The site on this target, a cullin N-terminal domain-containing protein from asterids, posed a problem of mixed chemistry. Its helices presented aliphatic and aromatic side chains alongside acidic and basic ones, so a binder had to cover a hydrophobic surface while accommodating charges of both signs. All structures and outcomes described here were computed, and none was measured in a laboratory.

Target sequence: MAGAAAMNNKMSFNEAWPILQEEAINKLIHNLEVLEGSQLNNQCFTSDDYMRLYTVVYNVCYPNNMSPDVEKLYEQYKRTFEDYISSKVLPSLRGKENEDLLEKLLRRWNNHKTMTRWLSRFFNYLSRCFIPLRKLPSLQETSHLTFRNLVHGEIKDHIIGAIISLVSS

Starting design, an 85-residue minibinder: RRSARPKYSPSELDEFAELIERLADLSWDDDDDDDDDSDSDSESDELFDQIVRFVMKYHGSSPDGQDPRKARLLIELLRFLKGDD

Predicted complex (target, then binder):
């Protein structure tokens, strides 16, 4: 009886991911790109939105927090940042130089921190068991390291050159 | 040279560039080595402080206030490079 009730709310990764992609990720990215990060606040997601999206994550994870579906959920959380950075952030930085590059980089970094605050809240059930038991970085660390690694891997020399140019001018 | 901002000498700019590159390398290379070693964190903090002193020497002392924006921008970028935040 209790198992049957739990299975009624249980979601597979394949059932949950389209909901998370559309209602959390796509909505958040749209607001970040349109508003350029300014004024992205609680008006983008209500408390009811948060609880609904958090519950989708919970329904994938509970009761078997170590299932392959939970691992897929974590991997797709990380991939969301990789895809966004590769498709939107890095292209917006290419071809910029000096102060223009640095200002855009910081604007993109600040938007990335906002994106992380919202997505980590939606996915925070992963922090209960999966992340500690697998000794993985926190949801915030995962996202921030992904940004720094991809940005550094592509434009480190341009960033350093831009800083030297700004200091020299 | 009336109220003009001091300029780095060529050797100072080379030293500054090396310090920036070292800070970025220490913070971003992520070897999976045990980097909660206090010496590694100390080196990154020491490099950051040294670079901030260069920035403040040349950009943070303007009496008209126009340079504080550039100094602020530079410090935020250094925090980003260091990995603070």
């Amino acid at each position: 009886m209790a198992g049957a009730a739990a299975m009624n709310n249980k979601m597979s990764f394949n059932e949950a991911w389209p909901i998370l992609q559309e209602e959390a990720i796509n909505k958040l990215i749209h607001n970040l790109e349109v508003l350029e990060g300014s004024q992205l606040n609680n008006q983008c997601f209500t408390s009811d939105d948060y609880m609904r999206l958090y519950t989708v994550v919970y329904n994938v994870c509970y009761p078997n927090n170590m299932s392959p579906d939970v691992e897929k959920l974590y991997e797709q959380y990380k991939r969301t940042f990789e895809d966004y950075i590769s498709s939107k952030v890095l292209p917006s930085l290419r071809g910029k130089e000096n102060e223009d590059l640095l200002e855009k980089l910081l604007r993109r970094w600040n938007n990335h921190k906002t994106m992380t605050r919202w997505l980590s809240r939606f996915f925070n059930y992963l922090s209960r068991c999966f992340i500690p038991l697998r000794k993985l970085p926190s949801l915030q660390e995962t996202s921030h390291l992904t940004f720094r690694n991809l940005v550094h891997g592509e434009i480190k020399d341009h960033i350093i050159g831009a800083i030297i140019s700004l200091v020299s001018s | 040279r009336r109220s003009a901002r001091p300029k780095y000498s060529p050797s100072e700019l080379d030293e500054f560039a090396e310090l920036i590159e070292r800070l970025a390398d220490l913070s971003w290379d992520d070897d999976d080595d045990d980097d909660d070693d206090s010496d590694s964190d100390s080196e990154s903090d020491e490099l950051f402080d040294q670079i901030v002193r260069f920035v403040m020497k040349y950009h943070g002392s303007s009496p008209d206030g126009q340079d504080p924006r550039k100094a602020r921008l530079l410090i935020e970028l250094l925090r980003f490079l260091k990995g603070d935040d």

In the starting model, the binder's first helix laid Phe16, Ala17 and Ile20 against target Ile160, Ile163, Ile164 and Val167, with Trp28 reaching Arg148 and His152. The second helix contributed His59. On the third, Leu73, Leu74, Leu77 and Phe80 covered a surface that included target Leu102, Leu106, Trp109, Phe147 and Leu166. Each mutant was made from, and compared with, the best design up to that point, termed the template. All replacements were in the binder.

The predicted binding outcome for Ala17Pro/Arg69His, relative to the template, was a draw. Proline kept the packing of Ala17 against target Ile164. Arg69, on the third helix, had formed salt bridges with target Glu99 and Glu103, whereas the shorter histidine only grazed Glu103. These ion pairs therefore seemed dispensable in this setting.

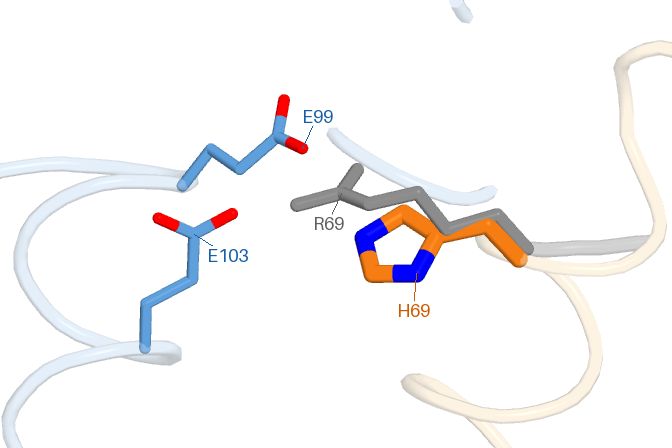
Arg69His is shown with target Glu99 and Glu103, with the old side chain in gray, the new one in orange and target residues in blue. Each close-up shows one of several predicted models, with close polar atoms joined by dashes; the text follows the consensus of the predictions, so the two can differ.

The His59Tyr/Asp84Lys mutant was predicted to bind about as well as the template. His59 had packed against target Val167 and hydrogen-bonded to its backbone, while tyrosine made only marginal contact with Leu166 and Val167. In the C-terminal tail, Asp84 had brushed target Arg148, and lysine found no stable partner. Neither original contact appeared essential.

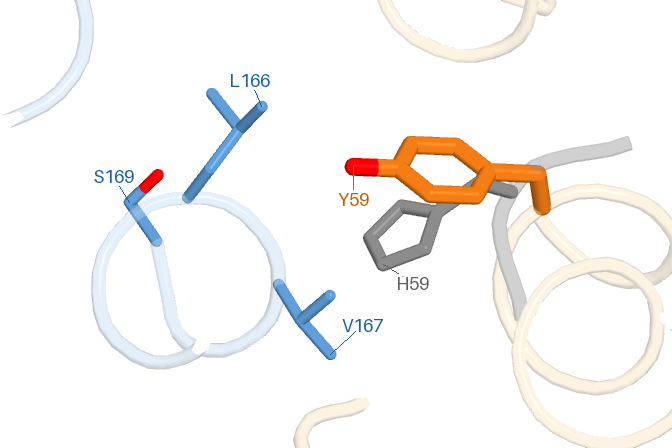
His59Tyr is shown with target Leu166, Val167 and Ser169.

Within the binder, Ile20Ser/His59Arg/Lys70Gly lowered the predicted affinity. The small, polar serine gave up the packing of Ile20 on target Ile160 and Ile163. Glycine, a poor helix former, removed the hydrogen bonds from Lys70 to target Leu166 and Ser169. Arg59 did bond to the backbone of Leu166 and Val167, so the two truncations were the likelier causes, although they were not separated.

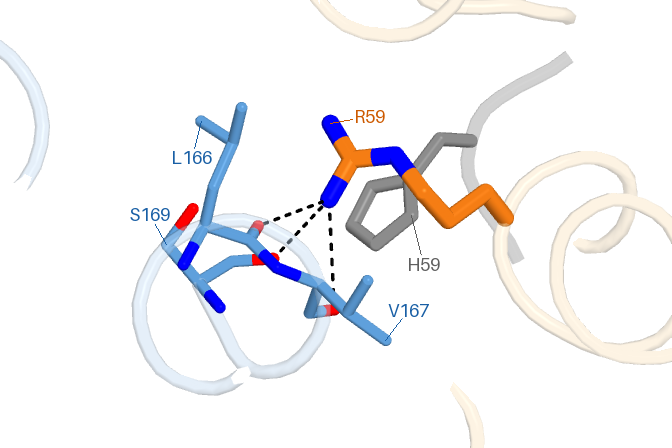
His59Arg is shown with target Leu166, Val167 and Ser169.

For Arg5Gln/His59Val, the computed outcome was again a tie. Arg5, in the N-terminal loop, had scarcely reached target Ser169, and neither new side chain held a target contact. Together with the tyrosine result, this suggested that the hydrogen bond from His59 contributed little.

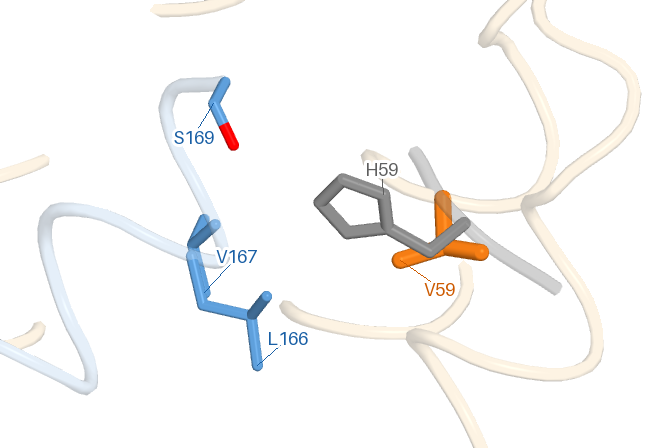
His59Val is shown with target Leu166, Val167 and Ser169.

The Leu77Val mutant was predicted to bind better and became the template. From the third helix, valine packed on the same target residues as leucine: Leu102, Leu106 and Ile163. Nearby, binder Leu73 gained contact with Leu102 and Leu74 with Ile163, although Leu81 lost Ile163 and Lys70 lost its bond to the Leu166 backbone. The smaller side chain may have let the helix settle more favorably onto this hydrophobic surface.

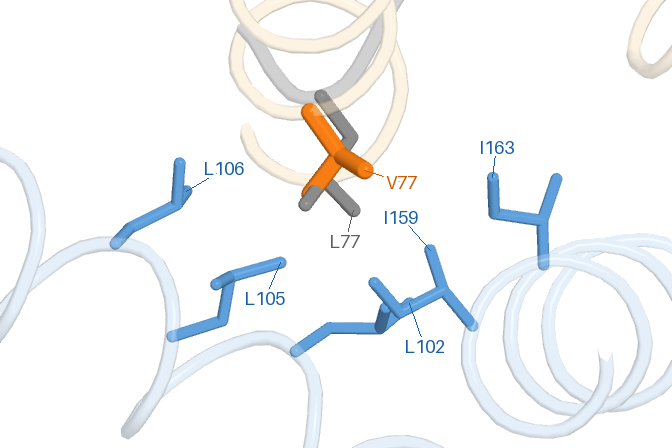
Leu77Val is shown with target Leu102, Leu105, Leu106, Ile159 and Ile163.

Glu21Gln/Trp28Gln, both on the first helix, left the predicted affinity essentially unaltered. Gln21 removed a negative charge close to target Asp157 but loosened the packing on Ile160. Gln28 traded the indole's contacts with target Arg148 and His152 for a hydrogen bond to Lys156. Gains and losses may have cancelled, and the template was retained.

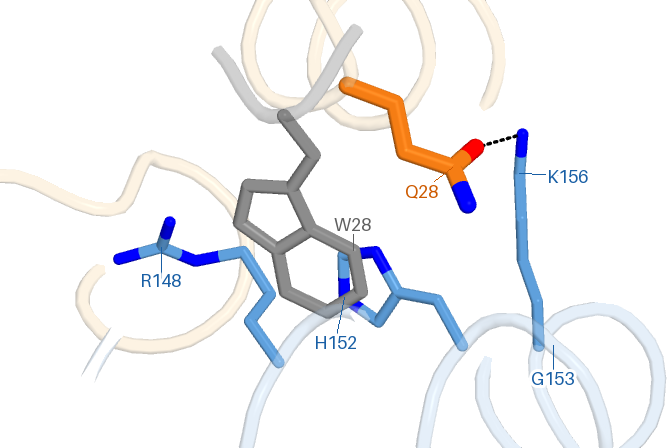
Trp28Gln is shown with target Arg148, His152, Gly153 and Lys156.

The predicted outcome for Asp31Ile/Phe80Tyr/Gly83Met was a gain, and all three replacements were carried forward. Loop residues Asp31 and Gly83 had offered the target almost nothing. Ile31 now packed against target Glu141, His144, Leu145 and Arg148, and Met83 against Trp109 and His144. On the third helix, Tyr80 kept the ring contacts with target Leu105, Trp109 and Phe147, exchanging those with Arg148 and Val151 for packing and a hydrogen bond with His152. Each replacement plausibly helped, but this mutant could not apportion the credit.

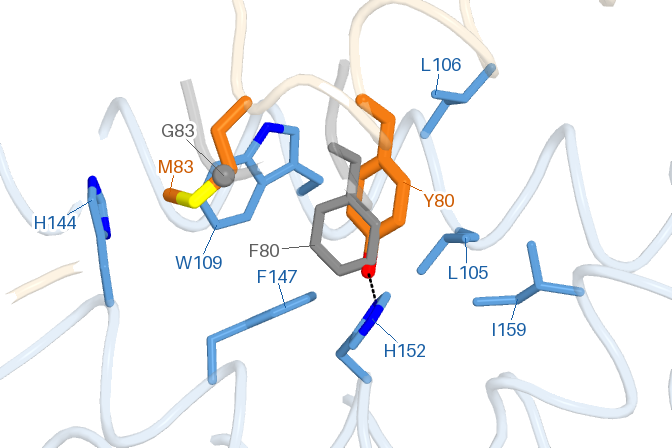
Phe80Tyr and Gly83Met are shown with target Leu105, Leu106, Trp109, His144, Phe147, His152 and Ile159.

The Phe16Tyr/Ala17Gly/Asp29Gln mutant was expected to bind far more weakly than the new template. Tyr16 retained target Ile163 and Val167 but lost Ile164, which Gly17 also hardly reached. Gln29 gave up only a glancing contact with Arg148. A hydroxyl brought to an aliphatic patch and a glycine within the first helix were both plausible liabilities. A salt bridge that the template made between binder Glu21 and target Lys156 also disappeared.

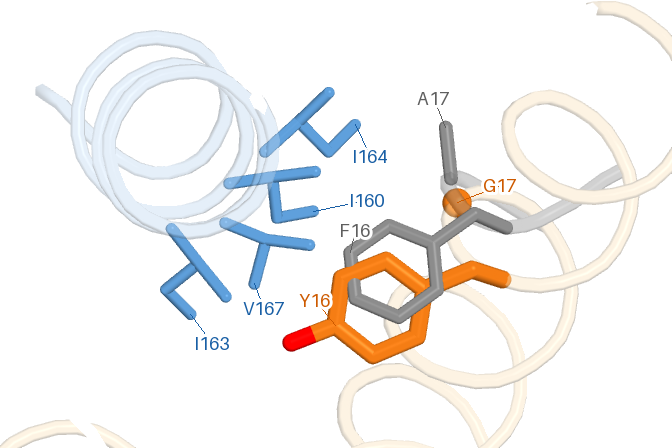
Phe16Tyr and Ala17Gly are shown with target Ile160, Ile163, Ile164 and Val167.

Ile31Met/Tyr80Phe decreased the binder's modelled affinity. Met31 kept target Leu145 and Arg148 but no longer covered Glu141 or His144. Phe80 still packed on Leu105, Trp109 and Phe147, but lacked the hydroxyl and lost all contact with His152. The result was consistent with a contribution from branched Ile31, from the tyrosine hydrogen bond, or from both.

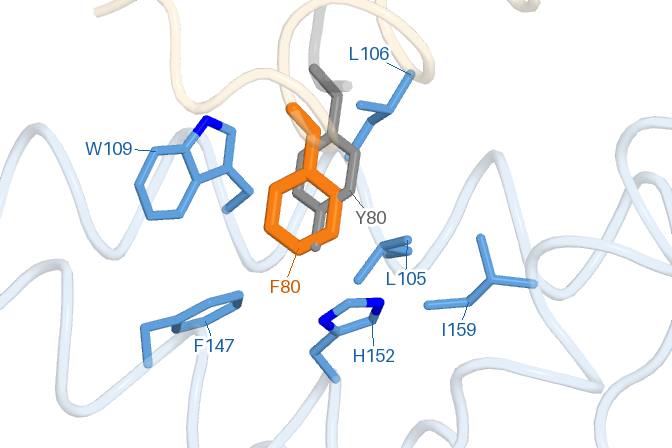
Tyr80Phe is shown with target Leu105, Leu106, Trp109, Phe147, His152 and Ile159.

Against the template, the computed outcome for Ala17Gln/Arg69Gln/Tyr80Met was a large loss. Gln17 still packed on target Ile164, while Gln69 abandoned the salt bridges to Glu99 and Glu103. Met80 lay against Leu105, Leu106 and Trp109 but reached neither Phe147 nor His152. Since other replacements at positions 17 and 69 had been tolerated, the missing aromatic ring was the leading suspect.

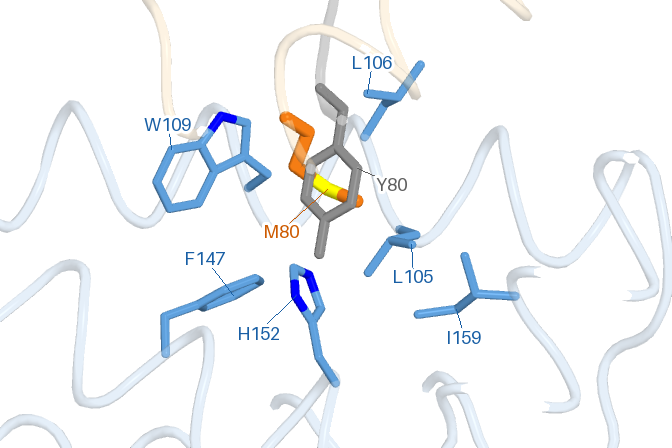
Tyr80Met is shown with target Leu105, Leu106, Trp109, Phe147, His152 and Ile159.

The Leu13Glu/Trp28Arg/Lys70Val mutant was predicted to bind far worse. In this template, Trp28 packed on target Trp109, Phe147, Arg148 and His152, with a backbone hydrogen bond to Arg148. Arginine made only fleeting contacts and brought a like charge toward Arg148. Glu13 set a carboxylate against hydrophobic Ile164, and Val70 kept Leu166 but lost Glu99 and the bond to Ser169. Any of these could have contributed. The earlier tolerance of Gln28 had involved a neutral side chain and a template in which the tryptophan was less engaged.

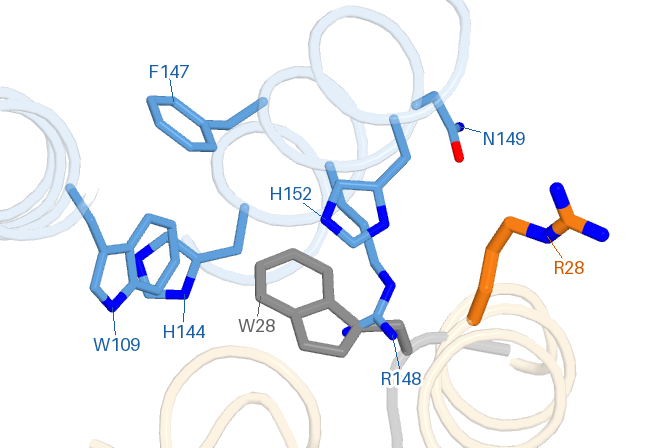
Trp28Arg is shown with target Trp109, His144, Phe147, Arg148, Asn149 and His152.

Ala24Tyr/His59Met reduced the expected affinity. Where alanine had only skimmed target His152 from the first helix, tyrosine hydrogen-bonded to it and packed on His152, Lys156 and Ile160. Met59 packed on Val167 in place of the histidine's hydrogen bond. The added contacts did not explain the decline, although the bulky ring may have disrupted the salt bridge from binder Glu21 to Lys156, which was lost.

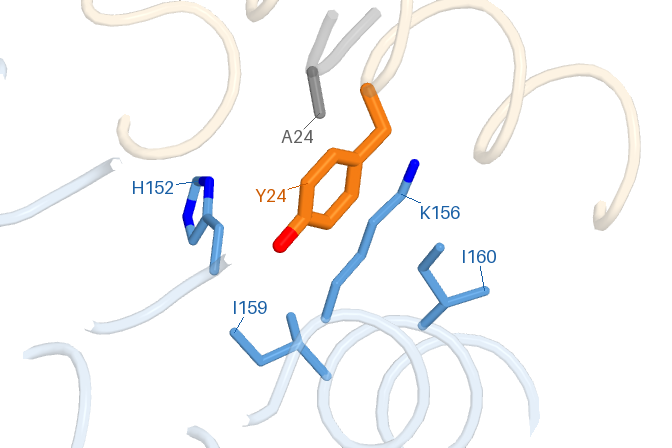
Ala24Tyr is shown with target His152, Lys156, Ile159 and Ile160.

For Tyr80Leu, the predicted outcome was a large loss. Leucine preserved packing on target Leu105 and Trp109 but, like methionine, missed Phe147 and His152, and the Glu21 salt bridge was again absent. This single replacement showed that hydrophobicity alone did not suffice at position 80 in the model. The site appeared to need a ring long enough to reach Phe147, probably aided by a hydroxyl for His152.

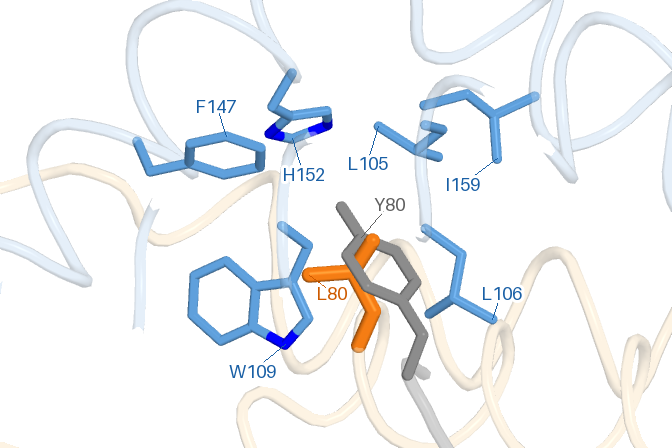
Tyr80Leu is shown with target Leu105, Leu106, Trp109, Phe147, His152 and Ile159.

The Ile20Leu/Asp30Ser mutant was computed to bind better and was adopted as the template. Ile20 had by then packed only on target Ile163, whereas leucine covered Ile160 as well. Binder Tyr80 also gained target Ile159, while Val77 lost Leu106. Loop position 30 made no stable contact with either side chain. The fit of leucine was thus the more direct explanation, though an effect of removing a charge from the acidic loop was not excluded.

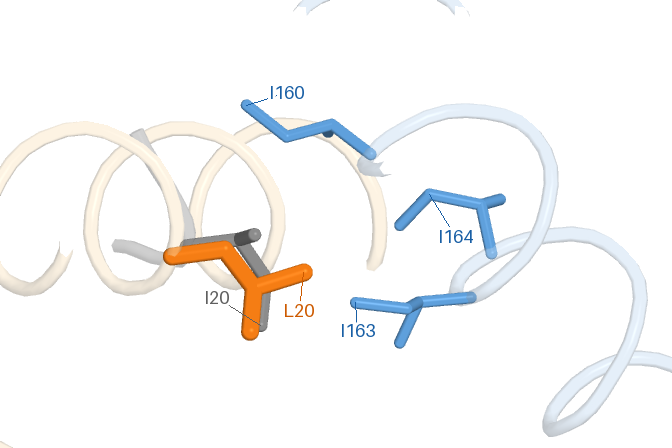
Ile20Leu is shown with target Ile160, Ile163 and Ile164.

Ser27Leu/Asp36Pro sharply decreased the predicted affinity. Neither original residue had a stable target contact, and Pro36, in the loop, gained none. Leu27 formed a backbone hydrogen bond to target Arg148, but its side chain found no packing. Further along the first helix, binder Glu21 lost Lys156 and Leu13 moved from Ile164 to Ser168, suggesting that the helix had shifted.

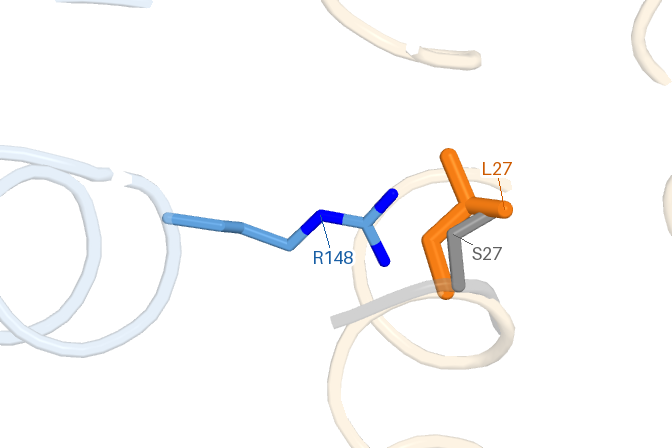
Ser27Leu is shown with target Arg148, with the old binder laid onto the new pose.

The modelled outcome for Arg2Phe/Ser27Leu was likewise a large loss. Position 2, near the N-terminus, made no lasting contact before or after, and Leu27 brought the same backbone bond and the same rearrangements as before. Because the two mutants shared only Ser27Leu, it was the probable cause in both, perhaps through crowding near the end of the first helix.

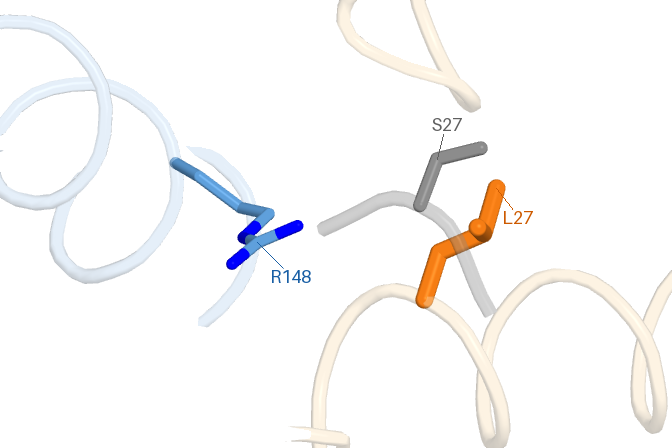
Ser27Leu is shown with target Arg148.

The Asp35Gly/Ser40Ile mutant was predicted to bind about the same as the template, which was kept. Position 35 lay in the acidic loop and position 40 on the second helix. Neither engaged the target before or after replacement, consistent with the neutral result.

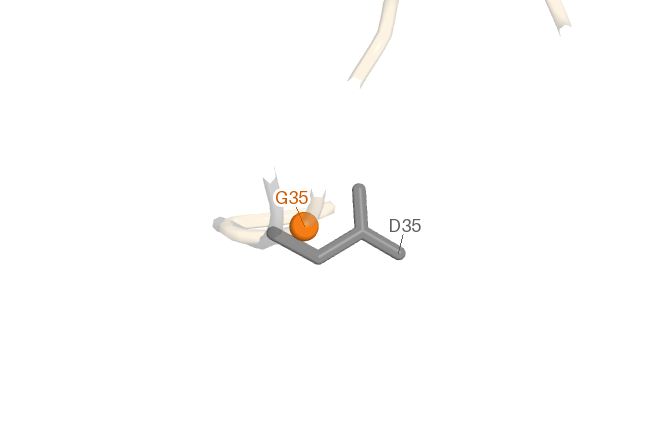
Asp35Gly is shown, with no target residue close enough to be drawn.

The best design overall carried Ile20Leu/Asp30Ser/Asp31Ile/Leu77Val/Phe80Tyr/Gly83Met. It was predicted to bind far better than the starting design, and its interface was modelled with confidence.

Final sequence: RRSARPKYSPSELDEFAELLERLADLSWDSIDDDDDDSDSDSESDELFDQIVRFVMKYHGSSPDGQDPRKARLLIEVLRYLKMDD

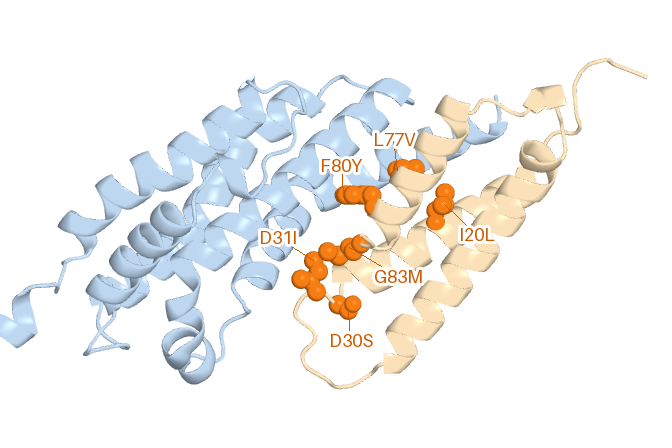
The final complex is shown with the target in pale blue, the binder in pale orange and the side chains that differ from the start as orange spheres.

Taken together, the predictions favored a binder that covered two adjoining regions of the target. The aliphatic surface from Ile160 to Val167 was served by nonpolar side chains at binder positions 13, 16, 20, 73, 74 and 77, with valine preferred to leucine at 77 and leucine probably preferred to isoleucine at 20. The region around target Trp109, Phe147 and His152 called for an aromatic residue at 80, best supplied by tyrosine. Trp28 packed on the same region, and hydrophobic Ile31 and Met83 extended the coverage toward His144, although their separate contributions remained unresolved.

Among polar contacts, the salt bridge from binder Glu21 to target Lys156 was lost in most of the later, disfavored mutants, but may simply have marked a well-seated first helix. His59 and Arg69 appeared more negotiable. The predictions argued most clearly against a nonaromatic residue at 80 and against leucine at 27. On the weaker evidence of combined replacements, they also disfavored a bulky ring at 24, a positive charge at 28, polar groups at 13, 16 or 20, and glycine at the helical positions 17 and 70.